Student: How does a small protein grip a surface where greasy and aromatic side chains lie among lysines and arginine? That is the problem at this site on a bacterial response regulatory domain-containing protein.

The target sequence is: MTDETIILIAEDDFGHYALVKKNLWRSCVYSDILHFKDGQEILDFVFMRNSAGVRRQPNASYVLLLDIRMPKVDGVEVLTQIKQDKDLKNMPVIILTTTDDPQEVQRCYERGANLYITKPTDYNAFMDTVERLGHFLSIQSVKVPRVPMASEMAGISG

The starting minibinder, 72 residues long, is: MKEMEFARAYLARLGLDGLESKLKEYVEEALRKGKFDSSNFAKRVYEDYPDATDEEIEDMWYFAFVWAHENQ

The two are predicted to dock like this:
Amino acid sequence: MTDETIILIAEDDFGHYALVKKNLWRSCVYSDILHFKDGQEILDFVFMRNSAGVRRQPNASYVLLLDIRMPKVDGVEVLTQIKQDKDLKNMPVIILTTTDDPQEVQRCYERGANLYITKPTDYNAFMDTVERLGHFLSIQSVKVPRVPMASEMAGISG
Amino acid sequence: MKEMEFARAYLARLGLDGLESKLKEYVEEALRKGKFDSSNFAKRVYEDYPDATDEEIEDMWYFAFVWAHENQ
Repeated sequence: MTDETIILIAEDDFGHYALVKKNLWRSCVYSDILHFKDGQEILDFVFMRNSAGVRRQPNASYVLLLDIRMPKVDGVEVLTQIKQDKDLKNMPVIILTTTDDPQEVQRCYERGANLYITKPTDYNAFMDTVERLGHFLSIQSVKVPRVPMASEMAGISG
Repeated sequence: MKEMEFARAYLARLGLDGLESKLKEYVEEALRKGKFDSSNFAKRVYEDYPDATDEEIEDMWYFAFVWAHENQ
């Protein structure tokens, strides 16, 4: 399948990564998932630099789940570089991070983030958030006749 | 869909006898010490399973996390 969506998760905490990955699979998101432990690794991958072991596949679709707080290159800088590139700017970037500082949220949207999700500290809220993200991504990975609106996840909770 | 059923299924694929009981012990120990987090969990797992792969640790952590929160 040349049109399969691959999910990129840039997250330095393996525990958060594991929880997100397993809950996406529980929500029937069976796309390939690639994990990046810092901002440099994800940049090396999307820009196809020689420091990465895994290469971007031709004609693949990608969605990036991006934590802000990472070593080496933080998530805001990663977002900025991706959205400034004419080939990558249309790749969806979903921020999934612990802070809900309104200035950070606004800055991420100004830099072109498609969605900003704060990881809840409450267990049930966190599991619900990742489940809803999984349903959203499942629709996104269905080719072309359906694309959910980016604000649909935020509006559903109202 | 029950998170515990998924967590057990992932854990069962590892094929390690007594793993579920062992992880429950790790969770109870960590909660008593106030140190239940993924980093301390991984260190504790490596004491008994030094050859555990990253994916195996992730499966174990998912089980431990769900177990801790559903048995509170």

Tutor: It has to cover nonpolar surface while leaving charged groups with partners or access to water. Every structure and binding effect here is computed, so treat each as a plausible guess rather than a measurement. Mutations are always in the binder, and each variant is compared with the parent, the best design so far.

Student: Is the binder worse after p.Glu3Asn?

Tutor: No, it is predicted to bind far better, and becomes the parent. In helix 1, Glu3 forms a salt bridge with target Arg26. Asn3 instead hydrogen-bonds to target Arg26 and Tyr123, still touching Met127. Binder Tyr62 gains contacts with target Arg26 and Met127, and binder Tyr10 bonds to the backbone of target Lys22. This spot seems to prefer a neutral side chain.

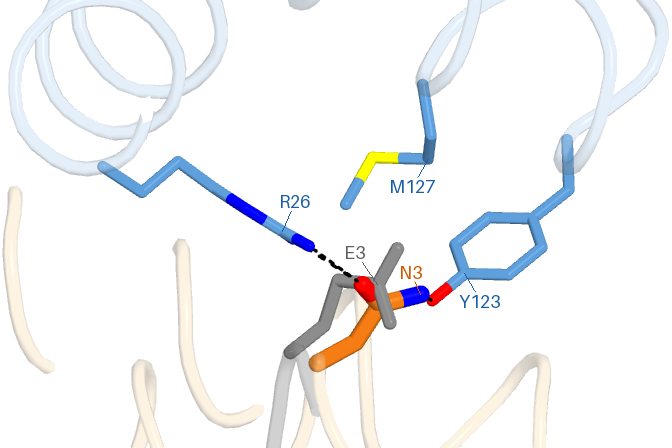
The p.Glu3Asn site, with the old side chain gray, the new one orange, and target Arg26, Tyr123 and Met127 blue. Each close-up shows one of several predicted models, with close polar atoms joined by dashes; the description keeps to bonds found in a majority of the models.

Student: Does p.Asn3Leu with p.Tyr10His cost us anything?

Tutor: Yes, much of the predicted binding is lost. Leu3 rests against target Arg26 and Met127 but cannot make asparagine's hydrogen bonds. His10, also in helix 1, still reaches target Lys22 and Trp25, but binder positions 10 and 62 stop bonding to Arg26. Either mutation could be responsible.

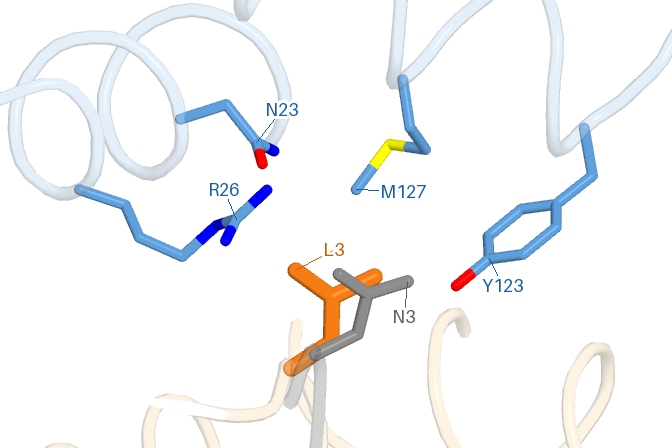
The p.Asn3Leu site beside target Asn23, Arg26, Tyr123 and Met127.

Student: So if I introduce p.Lys2Ser, does binding go down?

Tutor: No, it is expected to hold steady. Lys2, in the binder's opening loop, sits near the similarly charged target Arg26, whereas serine makes no lasting contact. Any repulsion seems to matter little, and the parent stays.

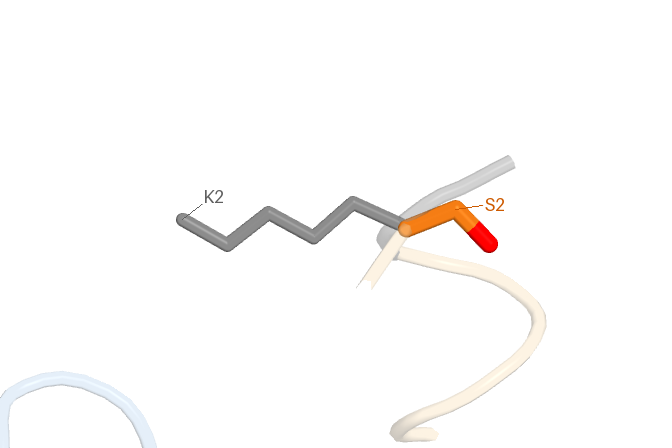
The p.Lys2Ser site, with the old binder laid onto the new pose and no target residue close enough to draw.

Student: What happens to binding in the p.Phe65Pro variant?

Tutor: It likely falls sharply, by the prediction. Phe65, in helix 4, lies against target Leu19 and Tyr123, and the proline variant cannot be placed reliably. Proline removes the aromatic ring and a backbone hydrogen-bond donor, so it may disrupt both packing and helix.

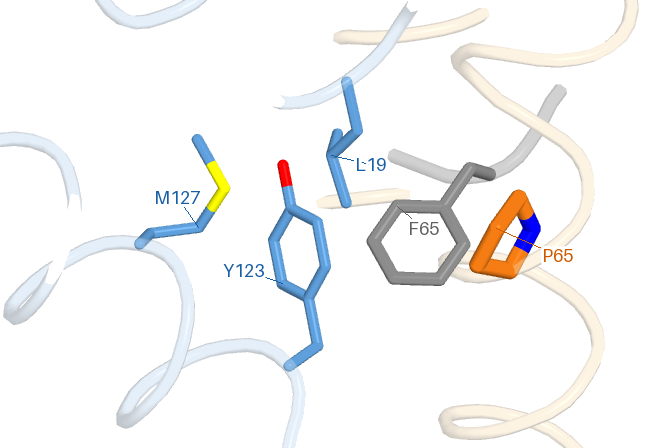
The p.Phe65Pro site with target Leu19, Tyr123 and Met127.

Student: What is the effect of p.Tyr10Glu with p.Phe65Tyr?

Tutor: Positive, as computed, and both pass into the parent. Glu10 trades tyrosine's hydrogen bonds and its contact with target Trp25 for a salt bridge to target Lys22, which binder Phe6 now touches too. Tyr65 keeps a ring against target Leu19 and Tyr123. The charge pairing is an appealing explanation, but neither mutation is tested alone.

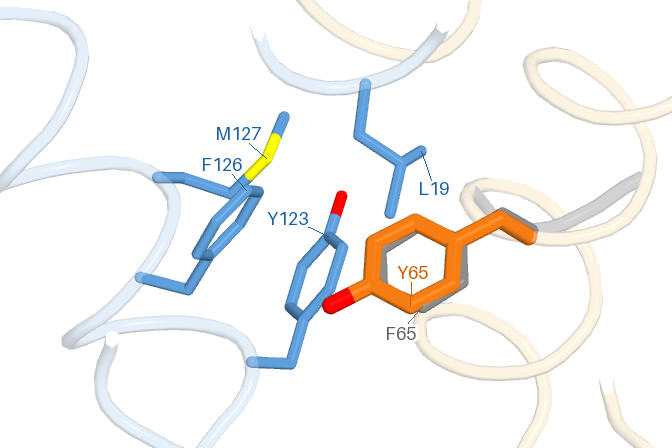
The p.Phe65Tyr site with target Leu19, Tyr123, Phe126 and Met127.

Student: Could you say whether p.Tyr62Asn is favorable?

Tutor: It is predicted to be strongly unfavorable. Tyr62, in helix 4, presses against target Leu19 and Lys22 and hydrogen-bonds to Asn23. With asparagine, no dependable binding arrangement emerges. A short polar side chain probably cannot fill the ring's space.

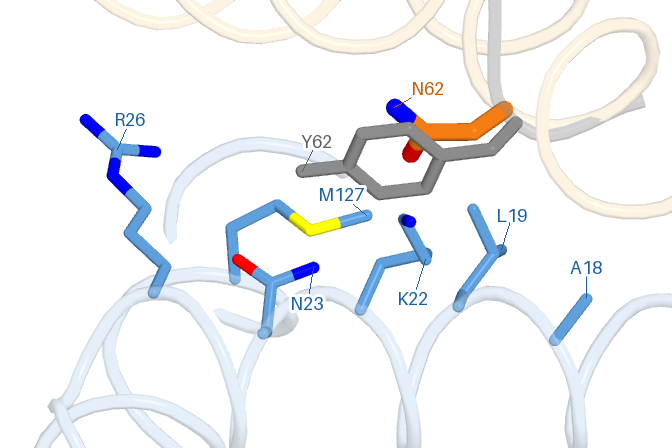
The p.Tyr62Asn site with target Leu19, Lys22, Asn23 and their neighbors.

Student: Is the binder worse than the parent after p.Tyr62Phe?

Tutor: No, modelled binding is about the same. Phe62 loses the bond to target Asn23 but keeps Leu19 and Lys22 and reaches Met127. Set beside the asparagine variant, this suggests that the ring matters more than the hydroxyl. The parent keeps tyrosine.

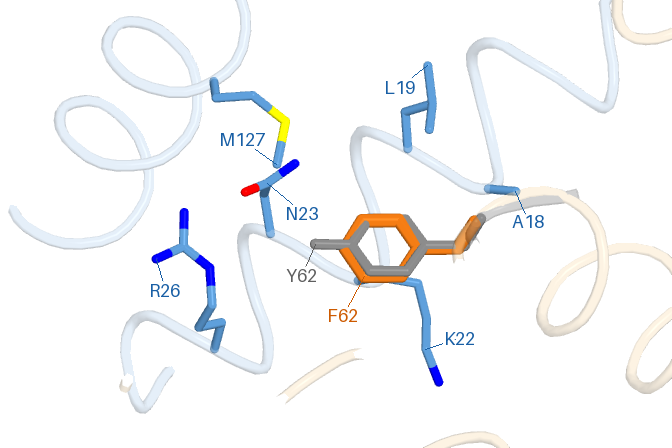
The p.Tyr62Phe site with target Leu19, Lys22, Asn23 and Met127.

Student: Does p.Asn3Phe cost us any binding?

Tutor: No, it gains predicted binding and becomes the parent. Phe3 gives up asparagine's hydrogen bonds and lies against target Arg26 and Met127. The backbone of binder Met1 now bonds to that arginine, and binder Tyr62 settles against target Asn23. A ring plausibly suits both methionine and arginine's flat charged group.

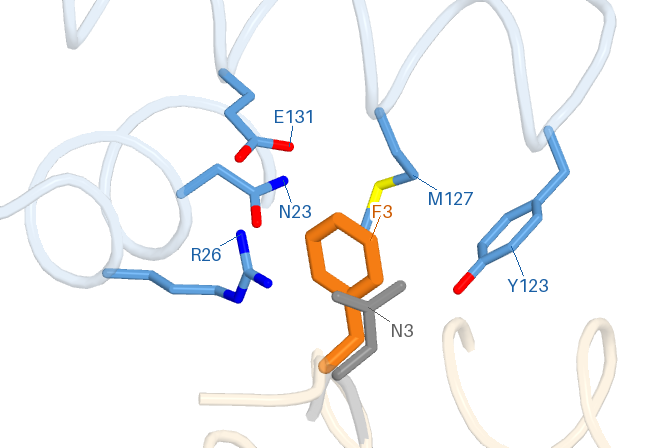
The p.Asn3Phe site with target Asn23, Arg26, Tyr123, Met127 and Glu131.

Student: If I introduce p.His69Ile, does binding go down?

Tutor: Yes, it is predicted to drop steeply. Both residues touch target Tyr123 from helix 4, but with isoleucine, neighboring binder Glu70 loses its hydrogen bond and packing with that tyrosine. Branching close to the backbone may unsettle this end of the helix.

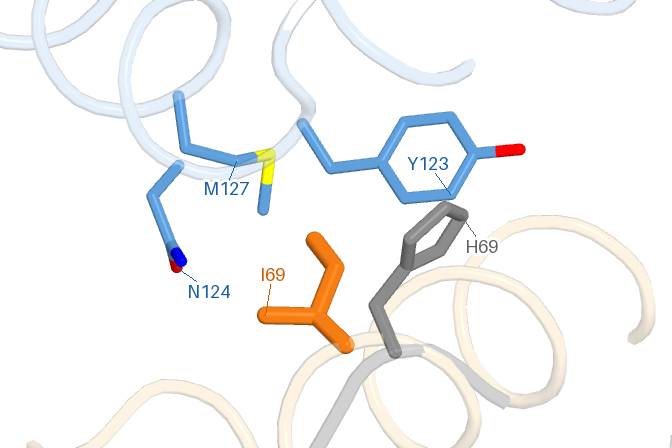
The p.His69Ile site with target Tyr123, Asn124 and Met127.

Student: What happens with p.Phe6Val and p.Ile57Phe together?

Tutor: Binding is expected to go down a long way. In helix 1, Phe6 spans target Lys22, Trp25 and Arg26, while valine reaches only Arg26. In helix 4, Phe57 meets target Phe14 as isoleucine does. Binder Glu10 and Glu58 also lose packing against target Lys22 and Tyr17, respectively. Lost coverage at 6, added bulk at 57, or both could explain it.

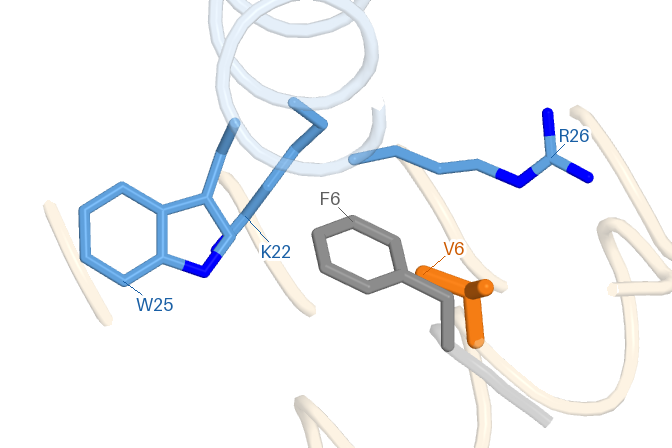
The p.Phe6Val site with target Lys22, Trp25 and Arg26.

Student: What is the effect of p.Phe3Trp?

Tutor: Negative, in the prediction. Trp3 still contacts target Arg26 and Met127, but the backbone bond from binder Met1 to Arg26 disappears. The larger ring may displace the start of the chain.

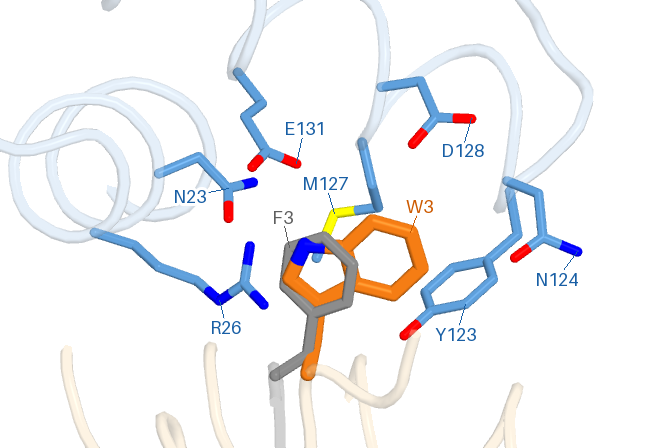
The p.Phe3Trp site with target Arg26, Met127 and surrounding residues.

Student: Is p.Glu58Arg a favorable change?

Tutor: No, it is computed to be very unfavorable. Glu58, in helix 4, lies along target Tyr17 and Ala18 and forms a salt bridge with Lys21. The variant has no trustworthy placement, but reversing the charge presumably turns attraction to that lysine into repulsion.

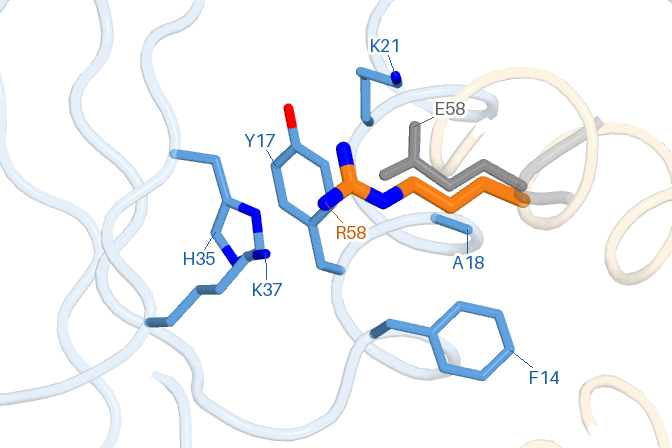
The p.Glu58Arg variant laid onto the earlier design's pose, with target Tyr17, Ala18, Lys21 and Lys37.

Student: Is the binder worse after p.Glu58Tyr with p.Trp61Leu?

Tutor: Yes, it is predicted to bind far worse, and its position on the target becomes uncertain. Tyrosine lacks the charge that pairs with target Lys21. Trp61, also in helix 4, covers target Phe14, Gly15 and Leu19 and hydrogen-bonds to the Gly15 backbone, a bond leucine's side chain cannot make. The two effects cannot be separated.

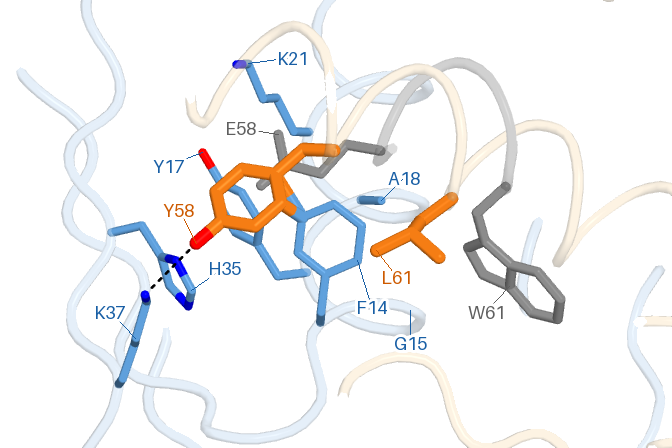
The p.Glu58Tyr and p.Trp61Leu sites with target Phe14, Gly15, Tyr17, Ala18 and Lys21.

Student: Does p.Tyr65Arg cost us anything?

Tutor: Yes, the predicted loss is large. Tyr65 covers target Leu19 and Tyr123, and with arginine there is no convincing complex to inspect. This patch accepts phenylalanine or tyrosine, so it probably resists burying a charge.

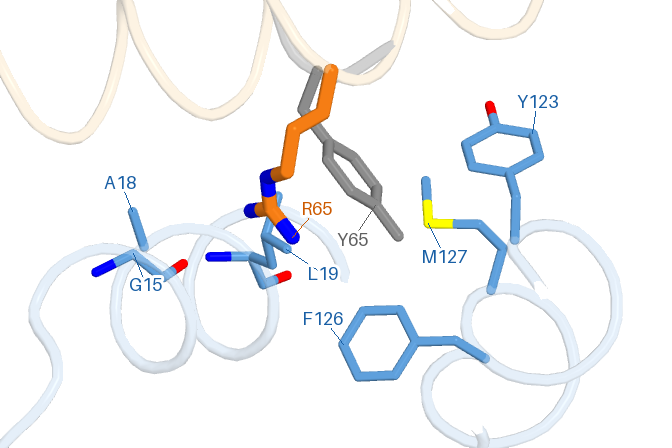
The p.Tyr65Arg variant laid onto the earlier design's pose, with target Leu19, Tyr123, Phe126 and Met127.

Student: So if I introduce p.His69Asn, does binding fall?

Tutor: No, modelled binding holds steady, and the parent keeps histidine. Asn69 still touches target Tyr123, and binder Glu70 keeps its contacts. The contrast with isoleucine suggests that this position needs no ring, provided its neighbor is undisturbed.

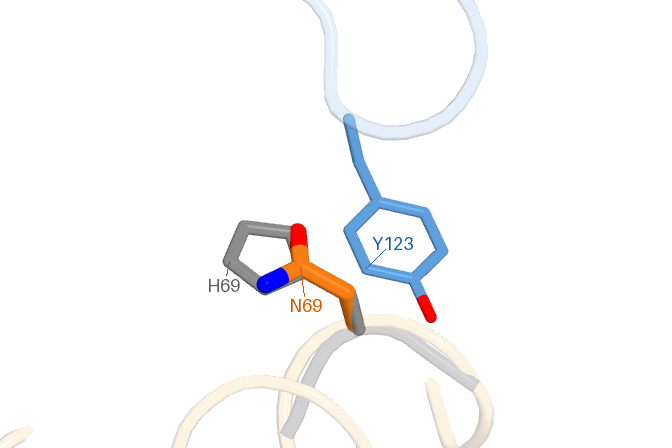
The p.His69Asn site beside target Tyr123.

Student: What happens in the variant with p.Phe3Asn and p.Phe6Leu?

Tutor: Predicted binding goes down sharply. Asn3 regains its bonds to target Arg26 and Tyr123, but Leu6 loses target Lys22 and Trp25. Binder Met1 also lets go of target Arg26, and binder Tyr62 of target Asn23. Asparagine already trails phenylalanine at 3, and losing the ring at 6 may add to the damage.

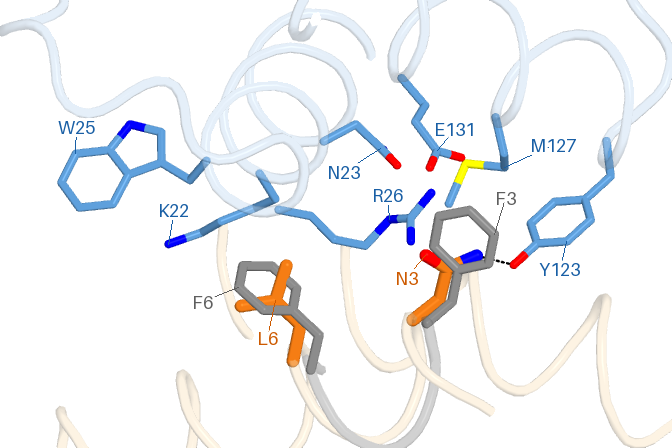
The p.Phe3Asn and p.Phe6Leu sites with target Lys22, Trp25, Arg26, Tyr123 and Met127.

Student: What is the effect of p.Phe3Gln?

Tutor: Neutral, as predicted, so the parent stays. Gln3 keeps contact with target Arg26 and Met127 and hydrogen-bonds to Asn23. Binder Tyr62 loses target Leu19 and Asn23, while binder Asp59 and Tyr65 gain packing against target Lys22 and Met127, respectively. These shifts seem to cancel, so position 3 need not be aromatic.

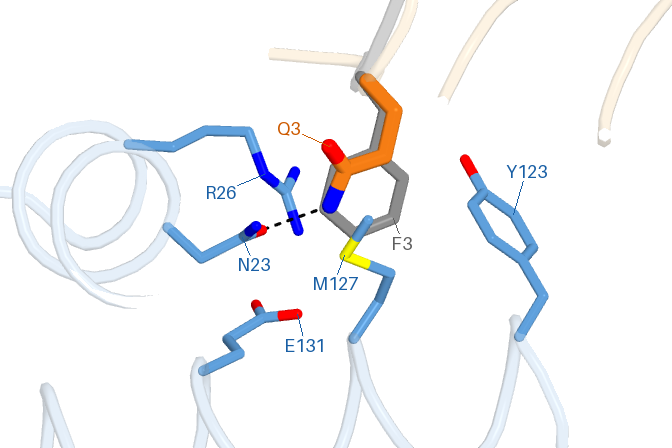
The p.Phe3Gln site with target Asn23, Arg26, Tyr123, Met127 and Glu131.

Student: Which design is best overall?

Tutor: The one carrying p.Glu3Phe, p.Tyr10Glu and p.Phe65Tyr relative to the start. It is predicted to bind far better than the starting design, with a confidently modelled interface.

Its sequence is: MKFMEFARAELARLGLDGLESKLKEYVEEALRKGKFDSSNFAKRVYEDYPDATDEEIEDMWYFAYVWAHENQ

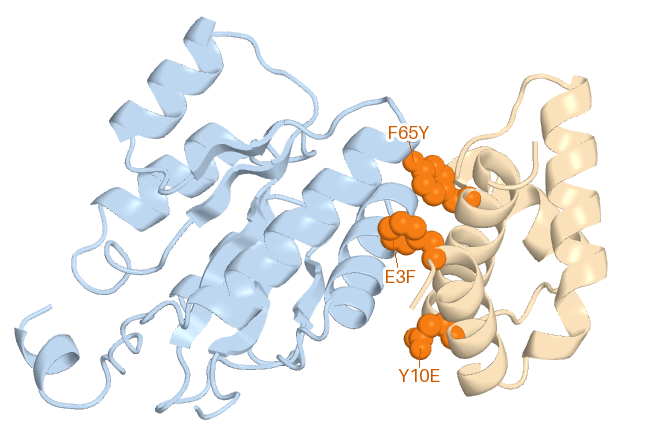
The whole final complex, with the target pale blue, the binder pale orange, and side chains that differ from the start as orange spheres.

Student: What does this target want from a binder?

Tutor: The predictions favor an aromatic face on helix 4, with binder Trp61, Tyr62 and Tyr65 gathered around target Leu19, and phenylalanine serving about equally at 62. Around that face, they favor acids opposite lysines: binder Glu58 at target Lys21, and binder Glu10 and Asp59 at target Lys22. Histidine or asparagine at 69 leaves binder Glu70 bonded to target Tyr123.

On helix 1, they favor phenylalanine or glutamine at 3, against target Arg26 and Met127, and phenylalanine at 6. The evidence for positions 6, 10 and 61 comes only from paired mutations, and that for 59 and 70 only from contacts.

They disfavor glutamate or bulky tryptophan at 3, arginine at 58 or 65, asparagine at 62, proline at 65, and isoleucine at 69.